The starting design is a nanobody that lies across a group of strands in the ribonuclease P protein component. Any effect on binding described here is a computed prediction, as is every structure, and nothing has been measured.

Target sequence: MPVTTLPVNKFPVQIGFSASTRRFPHATDRNRIKRLSREAWRLQKQELYDHLHAESRQLAVFLIYTDKKIADFSTLQAKISVILKQLKNSY

Starting nanobody: QVQLQESGGGLVQAGGSLRLSCAASGSIEDVDLITWYRQAPGKQREWVATMNDDGNTGYASSVEGRFTLSRDNAKNTVYLQMNSLKPEDTAVYYCNLYIDDEHYWGQGTQVTVSS

Structure prediction before any mutation:
């Protein structure tokens, strides 16, 4: 039987999303922050992933939401766009 | 102020296993990130593994598949299970908790892997 060995890292990026429990004590708010962040990342991640793949680099990213208020999606999407560009330029 | 104490280090033969513990003086359920670092003599501190509050984990490629990070909130303790140890894993291992822009460090525990 052929054996398929998956690479140790299937994608160039390991990503985790967090919202501060101290700043957002309600789980529903934290879950909403994480869902929005995950979606904003998903929609914009491809250029970073292609860059890291072309450079044979791997990255672990842990995003922590620290703003005092929950941003609307368009604001969060813009902030994540800036983070993605900074990561591409740094790695 | 959270105090951390690592334990479980020691001397082990290559291919062996160790489980490191990091006991916290208070609750860890509000911790934003849990991280293990290691530092071999004469080298810079190296990232090993991180877990966030959702249990999402990331591992350095040198340890992925061999090391597993876990937590037990009831015991306020973080673990690093280290399997298939290699001589290059020899280092002092440090536990770090990141809470609301503050980092808390343990004193480190020595791991020595003999060939």
């Amino acid at each position: 039987m052929p054996v398929t060995t998956l690479p140790v890292n299937k994608f160039p990026v390991q990503i985790g999303f967090s919202a501060s429990t101290r700043r957002f004590p309600h789980a529903t708010d934290r879950n909403r922050i994480k869902r929005l962040s995950r979606e904003a990342w998903r929609l914009q991640k491809q250029e970073l992933y292609d860059h890291l793949h072309a450079e044979s680099r791997q990255l672990a990213v842990f995003l922590i939401y620290t703003d005092k208020k929950i941003a609307d999606f368009s604001t969060l999407q813009a902030k994540i766009s800036v983070i993605l560009k900074q990561l591409k330029n740094s790695y | 102020q959270v105090q951390l104490q690592e334990s479980g280090g020691g001397l082990v033969q290559a291919g062996g296993s160790l489980r490191l513990s990091c006991a916290a003086s208070g609750s860890i359920e509000d911790v934003d990130l849990i991280t293990w670092y290691r530092q071999a003599p004469g080298k810079q501190r190296e990232w090993v593994a991180t877990m966030n509050d959702d249990g999402n984990t990331g591992y350095a490629s040198s340890v992925e598949g061999r090391f597993t990070l876990s937590r037990d909130n009831a015991k306020n303790t973080v673990y690093l299970q280290m399997n298939s140890l290699k001589p290059e894993d020899t280092a002092v291992y440090y536990c770090n908790l990141y809470i609301d822009d503050e980092h808390y460090w343990g004193q480190g525990t020595q791991v020595t892997v003999s060939s």

Residues are numbered sequentially along each chain, not by an antibody scheme. The binder's Leu33, Thr50 and Asn52 gather around the target's Phe62, with Asp32 and Tyr98 against nearby Ile64. In CDR2, Asp53 and Asp54 face the target's helical Lys34 and Arg38, while CDR3 meets a loop carrying Arg22 and Arg23. This design is the first reference, and each new design is built from and compared with the current one.

## Design 1: L33S+D54E+Y59K

The binder's Leu33 rests on the target's Phe62 and Ile64, Asp54 forms salt bridges with Lys34 and Arg38, and Tyr59 makes a backbone hydrogen bond to Gln14. With all three replaced, the design is predicted to bind much more weakly. It has no reliable placement, and no single substitution can be blamed.

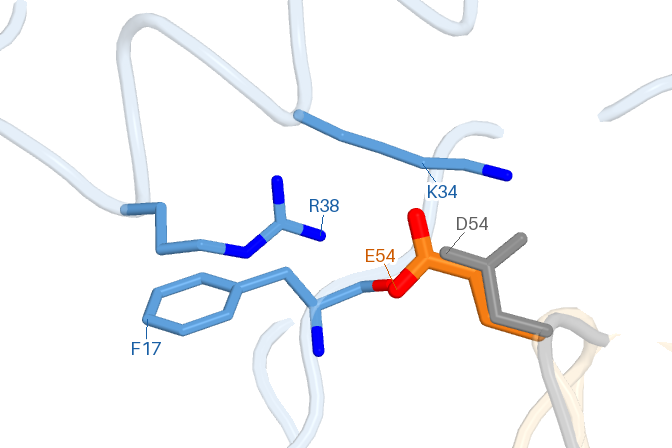
D54E, laid onto the reference pose beside Phe17, Lys34 and Arg38, with the old side chain gray, the new one orange and target residues blue. In every panel, a dashed line is a polar contact in that particular model; the text follows the consensus of the predictions, so the two can differ.

## Design 2: D54L

This time only Asp54, the partner of the target's Lys34 and Arg38, changes. Predicted binding is much weaker, and the pose becomes uncertain. Leucine is similar in size but uncharged, so this basic patch probably needs the carboxylate.

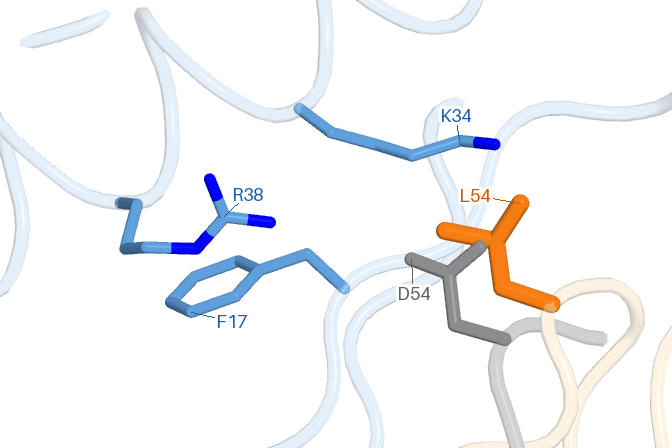
D54L with the target's Phe17, Lys34 and Arg38.

## Design 3: D53M

Next door, Asp53 hydrogen-bonds to the target's Ser18 and pairs with Lys34. The methionine design is expected to bind much more weakly. No dependable pose emerges, but a long, nonpolar side chain seems ill suited to these polar partners.

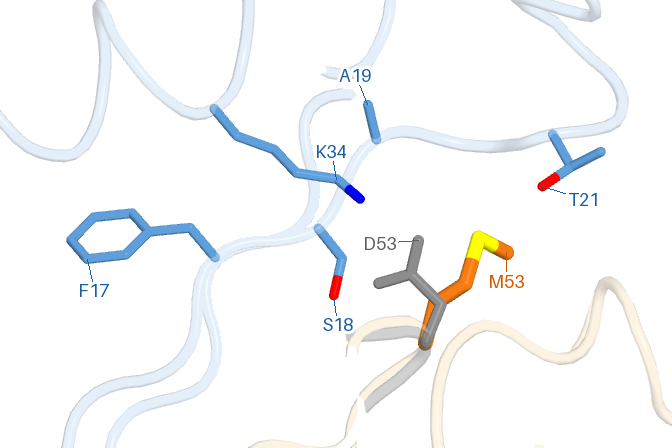
D53M, laid onto the reference pose near the target's Ser18, Thr21 and Lys34.

## Design 4: D53N

Asparagine keeps the shape of Asp53 against the target's Ser18 and Lys34 while removing its charge. The design is predicted to bind more weakly, though the loss is smaller than with methionine. Its placement is also unsure. The comparison suggests that a compact polar group helps and that negative charge helps further.

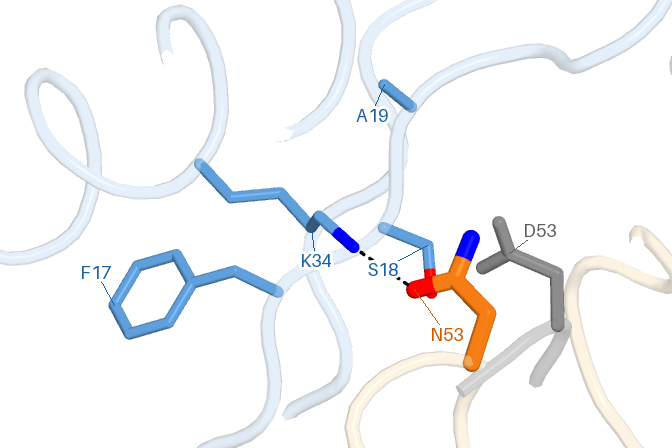
D53N with the target's Ser18, Ala19 and Lys34.

## Design 5: D100S

In CDR3, Asp100 leans on the target's Arg22 and forms a salt bridge with Arg23. Predicted binding is essentially unchanged. Serine keeps the Arg22 contact and gives up the bridge, which may be dispensable because Asp101 also pairs with Arg23. Asp100 stays.

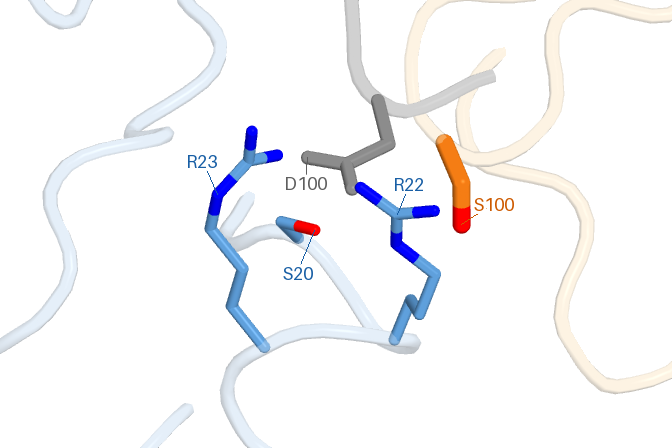
D100S beside the target's Ser20, Arg22 and Arg23.

## Design 6: L33F+D53T

These substitutions replace the leucine on the target's Phe62 and Ile64 and the aspartate at Ser18 and Lys34. Together they are predicted to bind much more weakly, with no trustworthy pose. Losing Asp53 is already unfavorable, so the phenylalanine cannot be judged from this design.

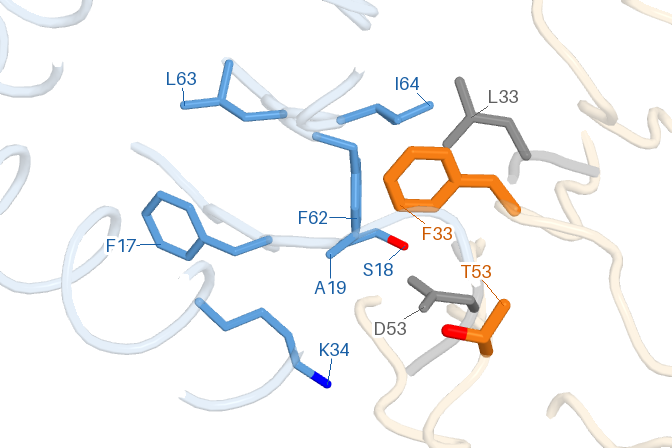
L33F+D53T with the target's Ser18, Lys34, Phe62 and Ile64.

## Design 7: T57L

The binder's Thr57 only grazes the target's Gln14 and Phe62. The design is expected to bind about as tightly as the reference. Leucine is just as peripheral, and the Asp53 bridge to Lys34 disappears at no evident cost, so that bridge alone may not explain the value of Asp53. Thr57 is retained.

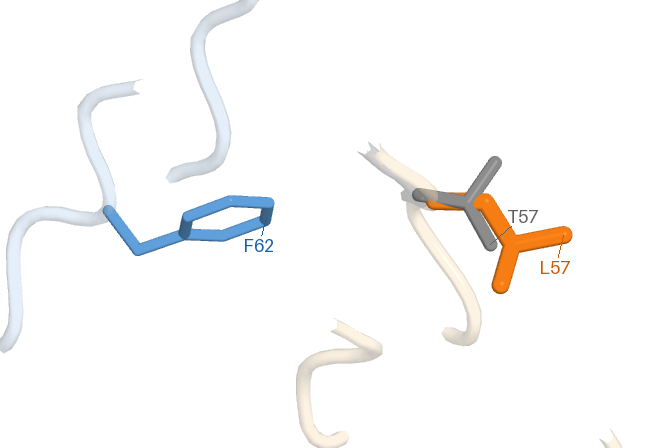
T57L near the target's Phe62.

## Design 8: T50S+G58A+D101L

Thr50 sits against the target's Phe62, Gly58 hardly reaches Gln14 and Phe62, and Asp101 pairs with Arg23. This combination is predicted to bind more tightly and becomes the reference.

Ser50 keeps its contact, Ala58 now presses against Gln14 and Phe62, and Leu101 meets Thr66. Elsewhere, the binder's Asp30 gains a salt bridge to Arg22 and Tyr98 reaches Pro2, while Leu33 loses Ile64, Asp53 its hydrogen bond to Ser18, and Asp54 its bridge to Arg38. The alanine's methyl group may fill a small gap, but credit belongs to the set.

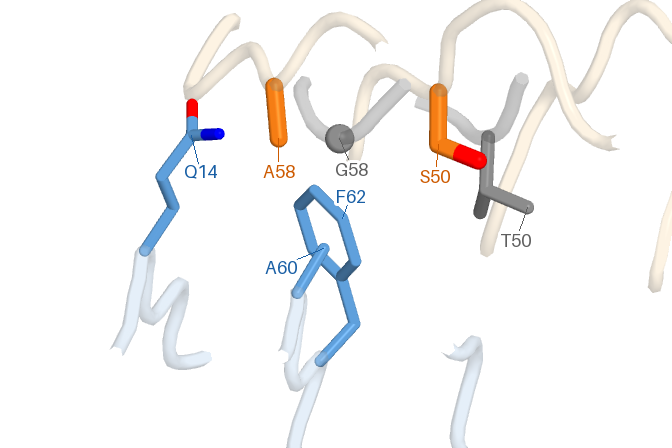
G58A and T50S with the target's Gln14, Ala60 and Phe62.

## Design 9: L33W

Leu33, now resting on the target's Phe62 alone, becomes tryptophan. Much weaker binding is predicted. The nanobody adopts a different pose, with Trp33 against Leu6, Phe11 and Gln14 and hydrogen-bonded to the Ile15 backbone. The indole is probably too bulky for the original site.

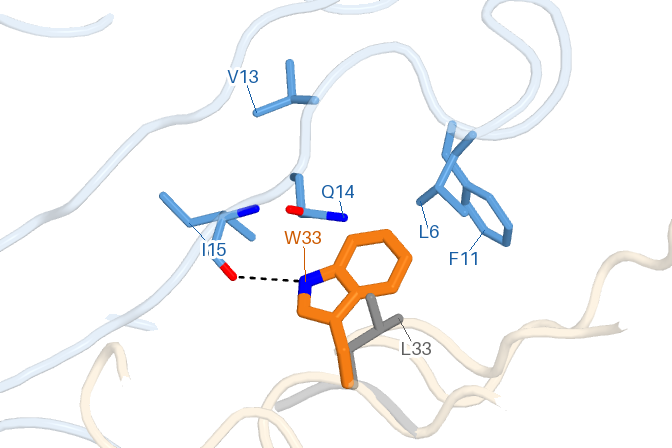
L33W, with the old binder laid onto the new pose, near the target's Leu6, Phe11, Gln14 and Ile15.

## Design 10: Y59F

This substitution removes the hydroxyl of Tyr59, whose hydrogen bond to the target's Gln14 involves the backbone. The prediction shows no real change in binding. Phe59 loses that bond and just brushes Lys10, the binder's Trp47 trades Thr4 and Ala60 for Val8, and Tyr98 leaves Pro2. These peripheral contacts appear interchangeable, and Tyr59 is kept.

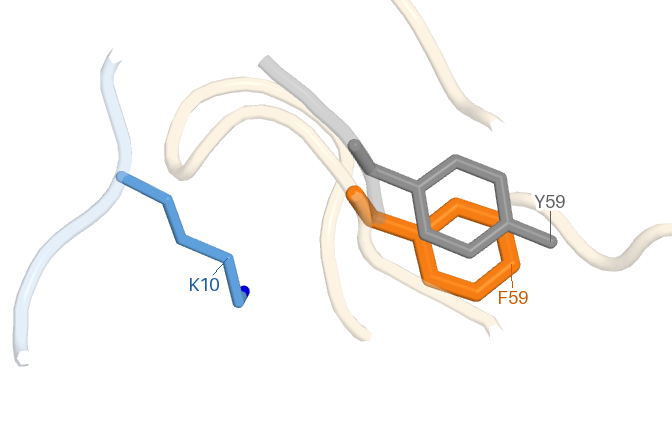
Y59F near the target's Lys10.

## Design 11: D53W+D54E

In the current reference, Asp53 hydrogen-bonds to the target's Thr21 and Asp54 pairs with Lys34. Replacing both gives a design predicted to bind much more weakly. The pose is different: Trp53 lies among Ile15, Phe17, Arg38 and Trp41, while Glu54 engages Lys45 and Tyr49. The larger pair probably cannot fit the original site, and new contacts elsewhere do not compensate.

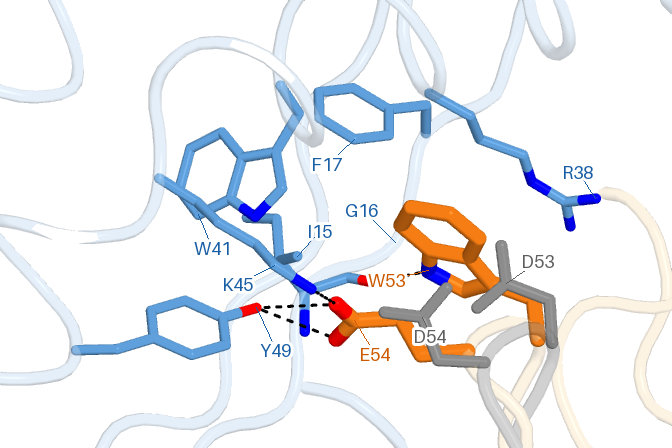
D53W+D54E, with the old binder laid onto the new pose, among the target's Ile15, Phe17, Arg38, Trp41, Lys45 and Tyr49.

## Design 12: D32L+L101D

Asp32 lies against the target's Ile64, and Leu101, which reverts to aspartate, touches Thr66. The pair is predicted to bind more tightly and is carried forward as the reference.

The pose shifts, laying Leu32 along Ser18, Ala19 and Ser20 and restoring the Asp101 bridge to Arg23. The binder's Asn52 and Asp53 regain hydrogen bonds to Ser18 and Asp100 gains one to Ser20, while Asp30 releases Arg22 and Trp47 leaves Thr4. Leucine may cover this uncharged stretch better than aspartate, but either substitution could drive the gain.

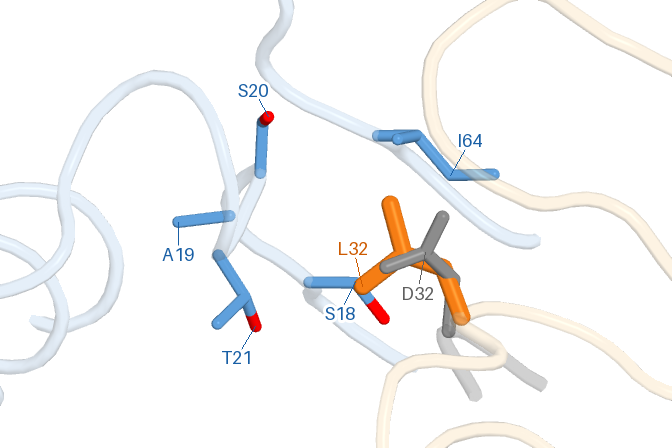
D32L with the target's Ser18, Ala19, Ser20 and Ile64.

## Design 13: L33F

Phenylalanine now replaces Leu33, on the target's Phe62, with no accompanying change. The design is expected to bind much more weakly and cannot be placed reliably. As with tryptophan, the likely explanation is too little room for an aromatic ring.

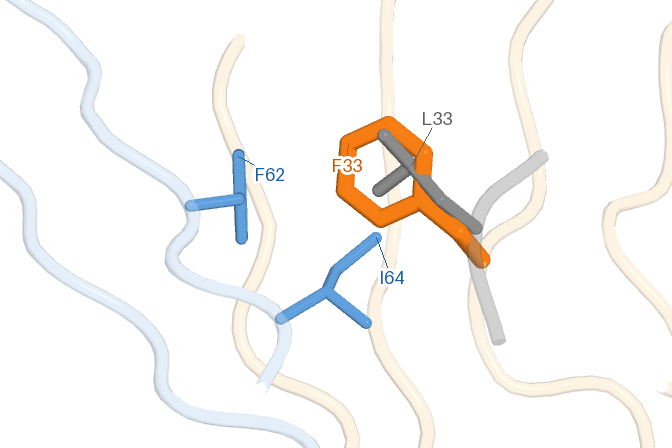
L33F beside the target's Phe62 and Ile64.

## Design 14: L32S

Leu32, spanning the target's Ser18 to Ser20, shrinks to serine. Predicted binding is weaker. Ser32 makes a backbone hydrogen bond to Ser18 and touches Ile64, and the binder's Asp53 settles against Ser18. These contacts apparently do not make up for leucine's larger nonpolar surface.

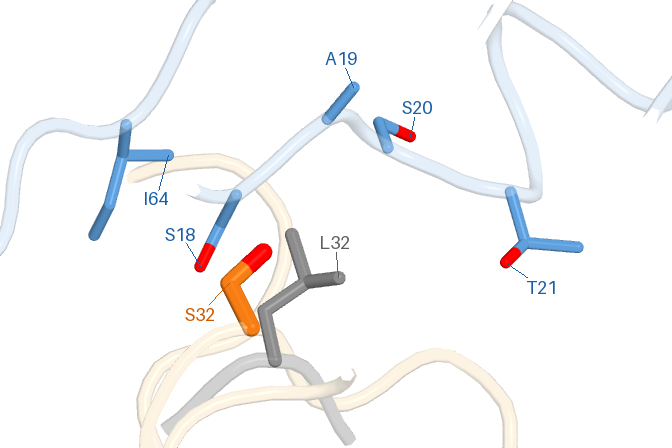
L32S with the target's Ser18, Ala19, Ser20 and Ile64.

## Design 15: N56V

Asn56 lies over the target's Gly16. With valine there, the design is predicted to bind more tightly, making it the new reference. Val56 touches Phe62 as well as Gly16, and the binder's Thr57 gains a backbone hydrogen bond to Gln14, although Asn52 loses its bond to Ser18. Glycine leaves an open patch beside the aromatic ring, which a compact hydrophobic side chain probably fills better than an amide.

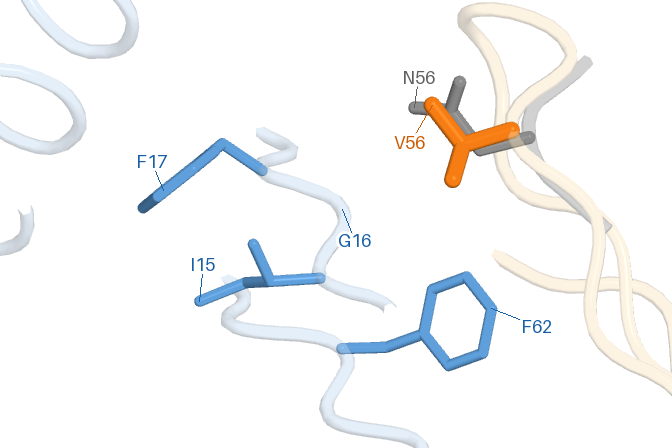
N56V with the target's Gly16 and Phe62.

## Design 16: N52Q

Asn52 hydrogen-bonds to the backbone of the target's Phe17 and lies against Phe62. Lengthening it by one methylene is predicted to weaken binding greatly, and the pose is no longer well defined. A backbone partner has little freedom to adjust, so the amide probably needs asparagine's exact reach.

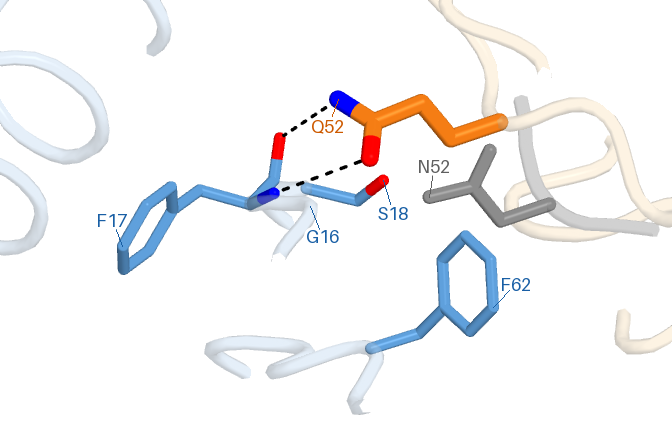
N52Q near the target's Phe17, Ser18 and Phe62.

## The final design

The best overall is design 15, which differs from the start by D32L+T50S+N56V+G58A. It is predicted to bind much more tightly than the starting nanobody, with moderate confidence in the modelled interface.

Final nanobody: QVQLQESGGGLVQAGGSLRLSCAASGSIEDVLLITWYRQAPGKQREWVASMNDDGVTAYASSVEGRFTLSRDNAKNTVYLQMNSLKPEDTAVYYCNLYIDDEHYWGQGTQVTVSS

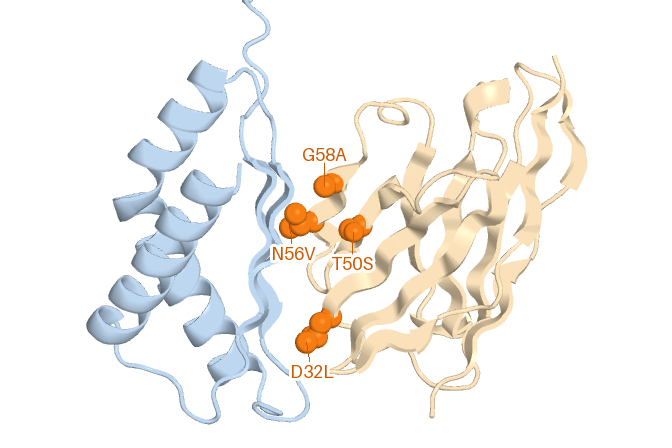
The final complex, with the target pale blue, the binder pale orange and the side chains that differ from the start as orange spheres.

## What this target wants

The predictions favor close packing of modest side chains around the target's Phe62: leucine at binder position 33 and valine at 56, with Ser50 and Ala58 supported only as part of a combination. They also favor leucine over serine at 32, against Ser18 and Ala19.

The polar anchors are the binder's Asn52, reaching the Phe17 backbone, and Asp53 and Asp54, facing Ser18, Lys34 and Arg38. Asp101 pairs with the target's Arg23, though its contribution is not isolated. Positions 57, 59 and 100 each tolerate the substitution tried.

The predictions argue against aromatic rings at 33, a longer amide at 52, and loss of charge at 53 or 54. Extra contacts from bulky residues bring no predicted benefit here when the nanobody has to abandon its pose to make them.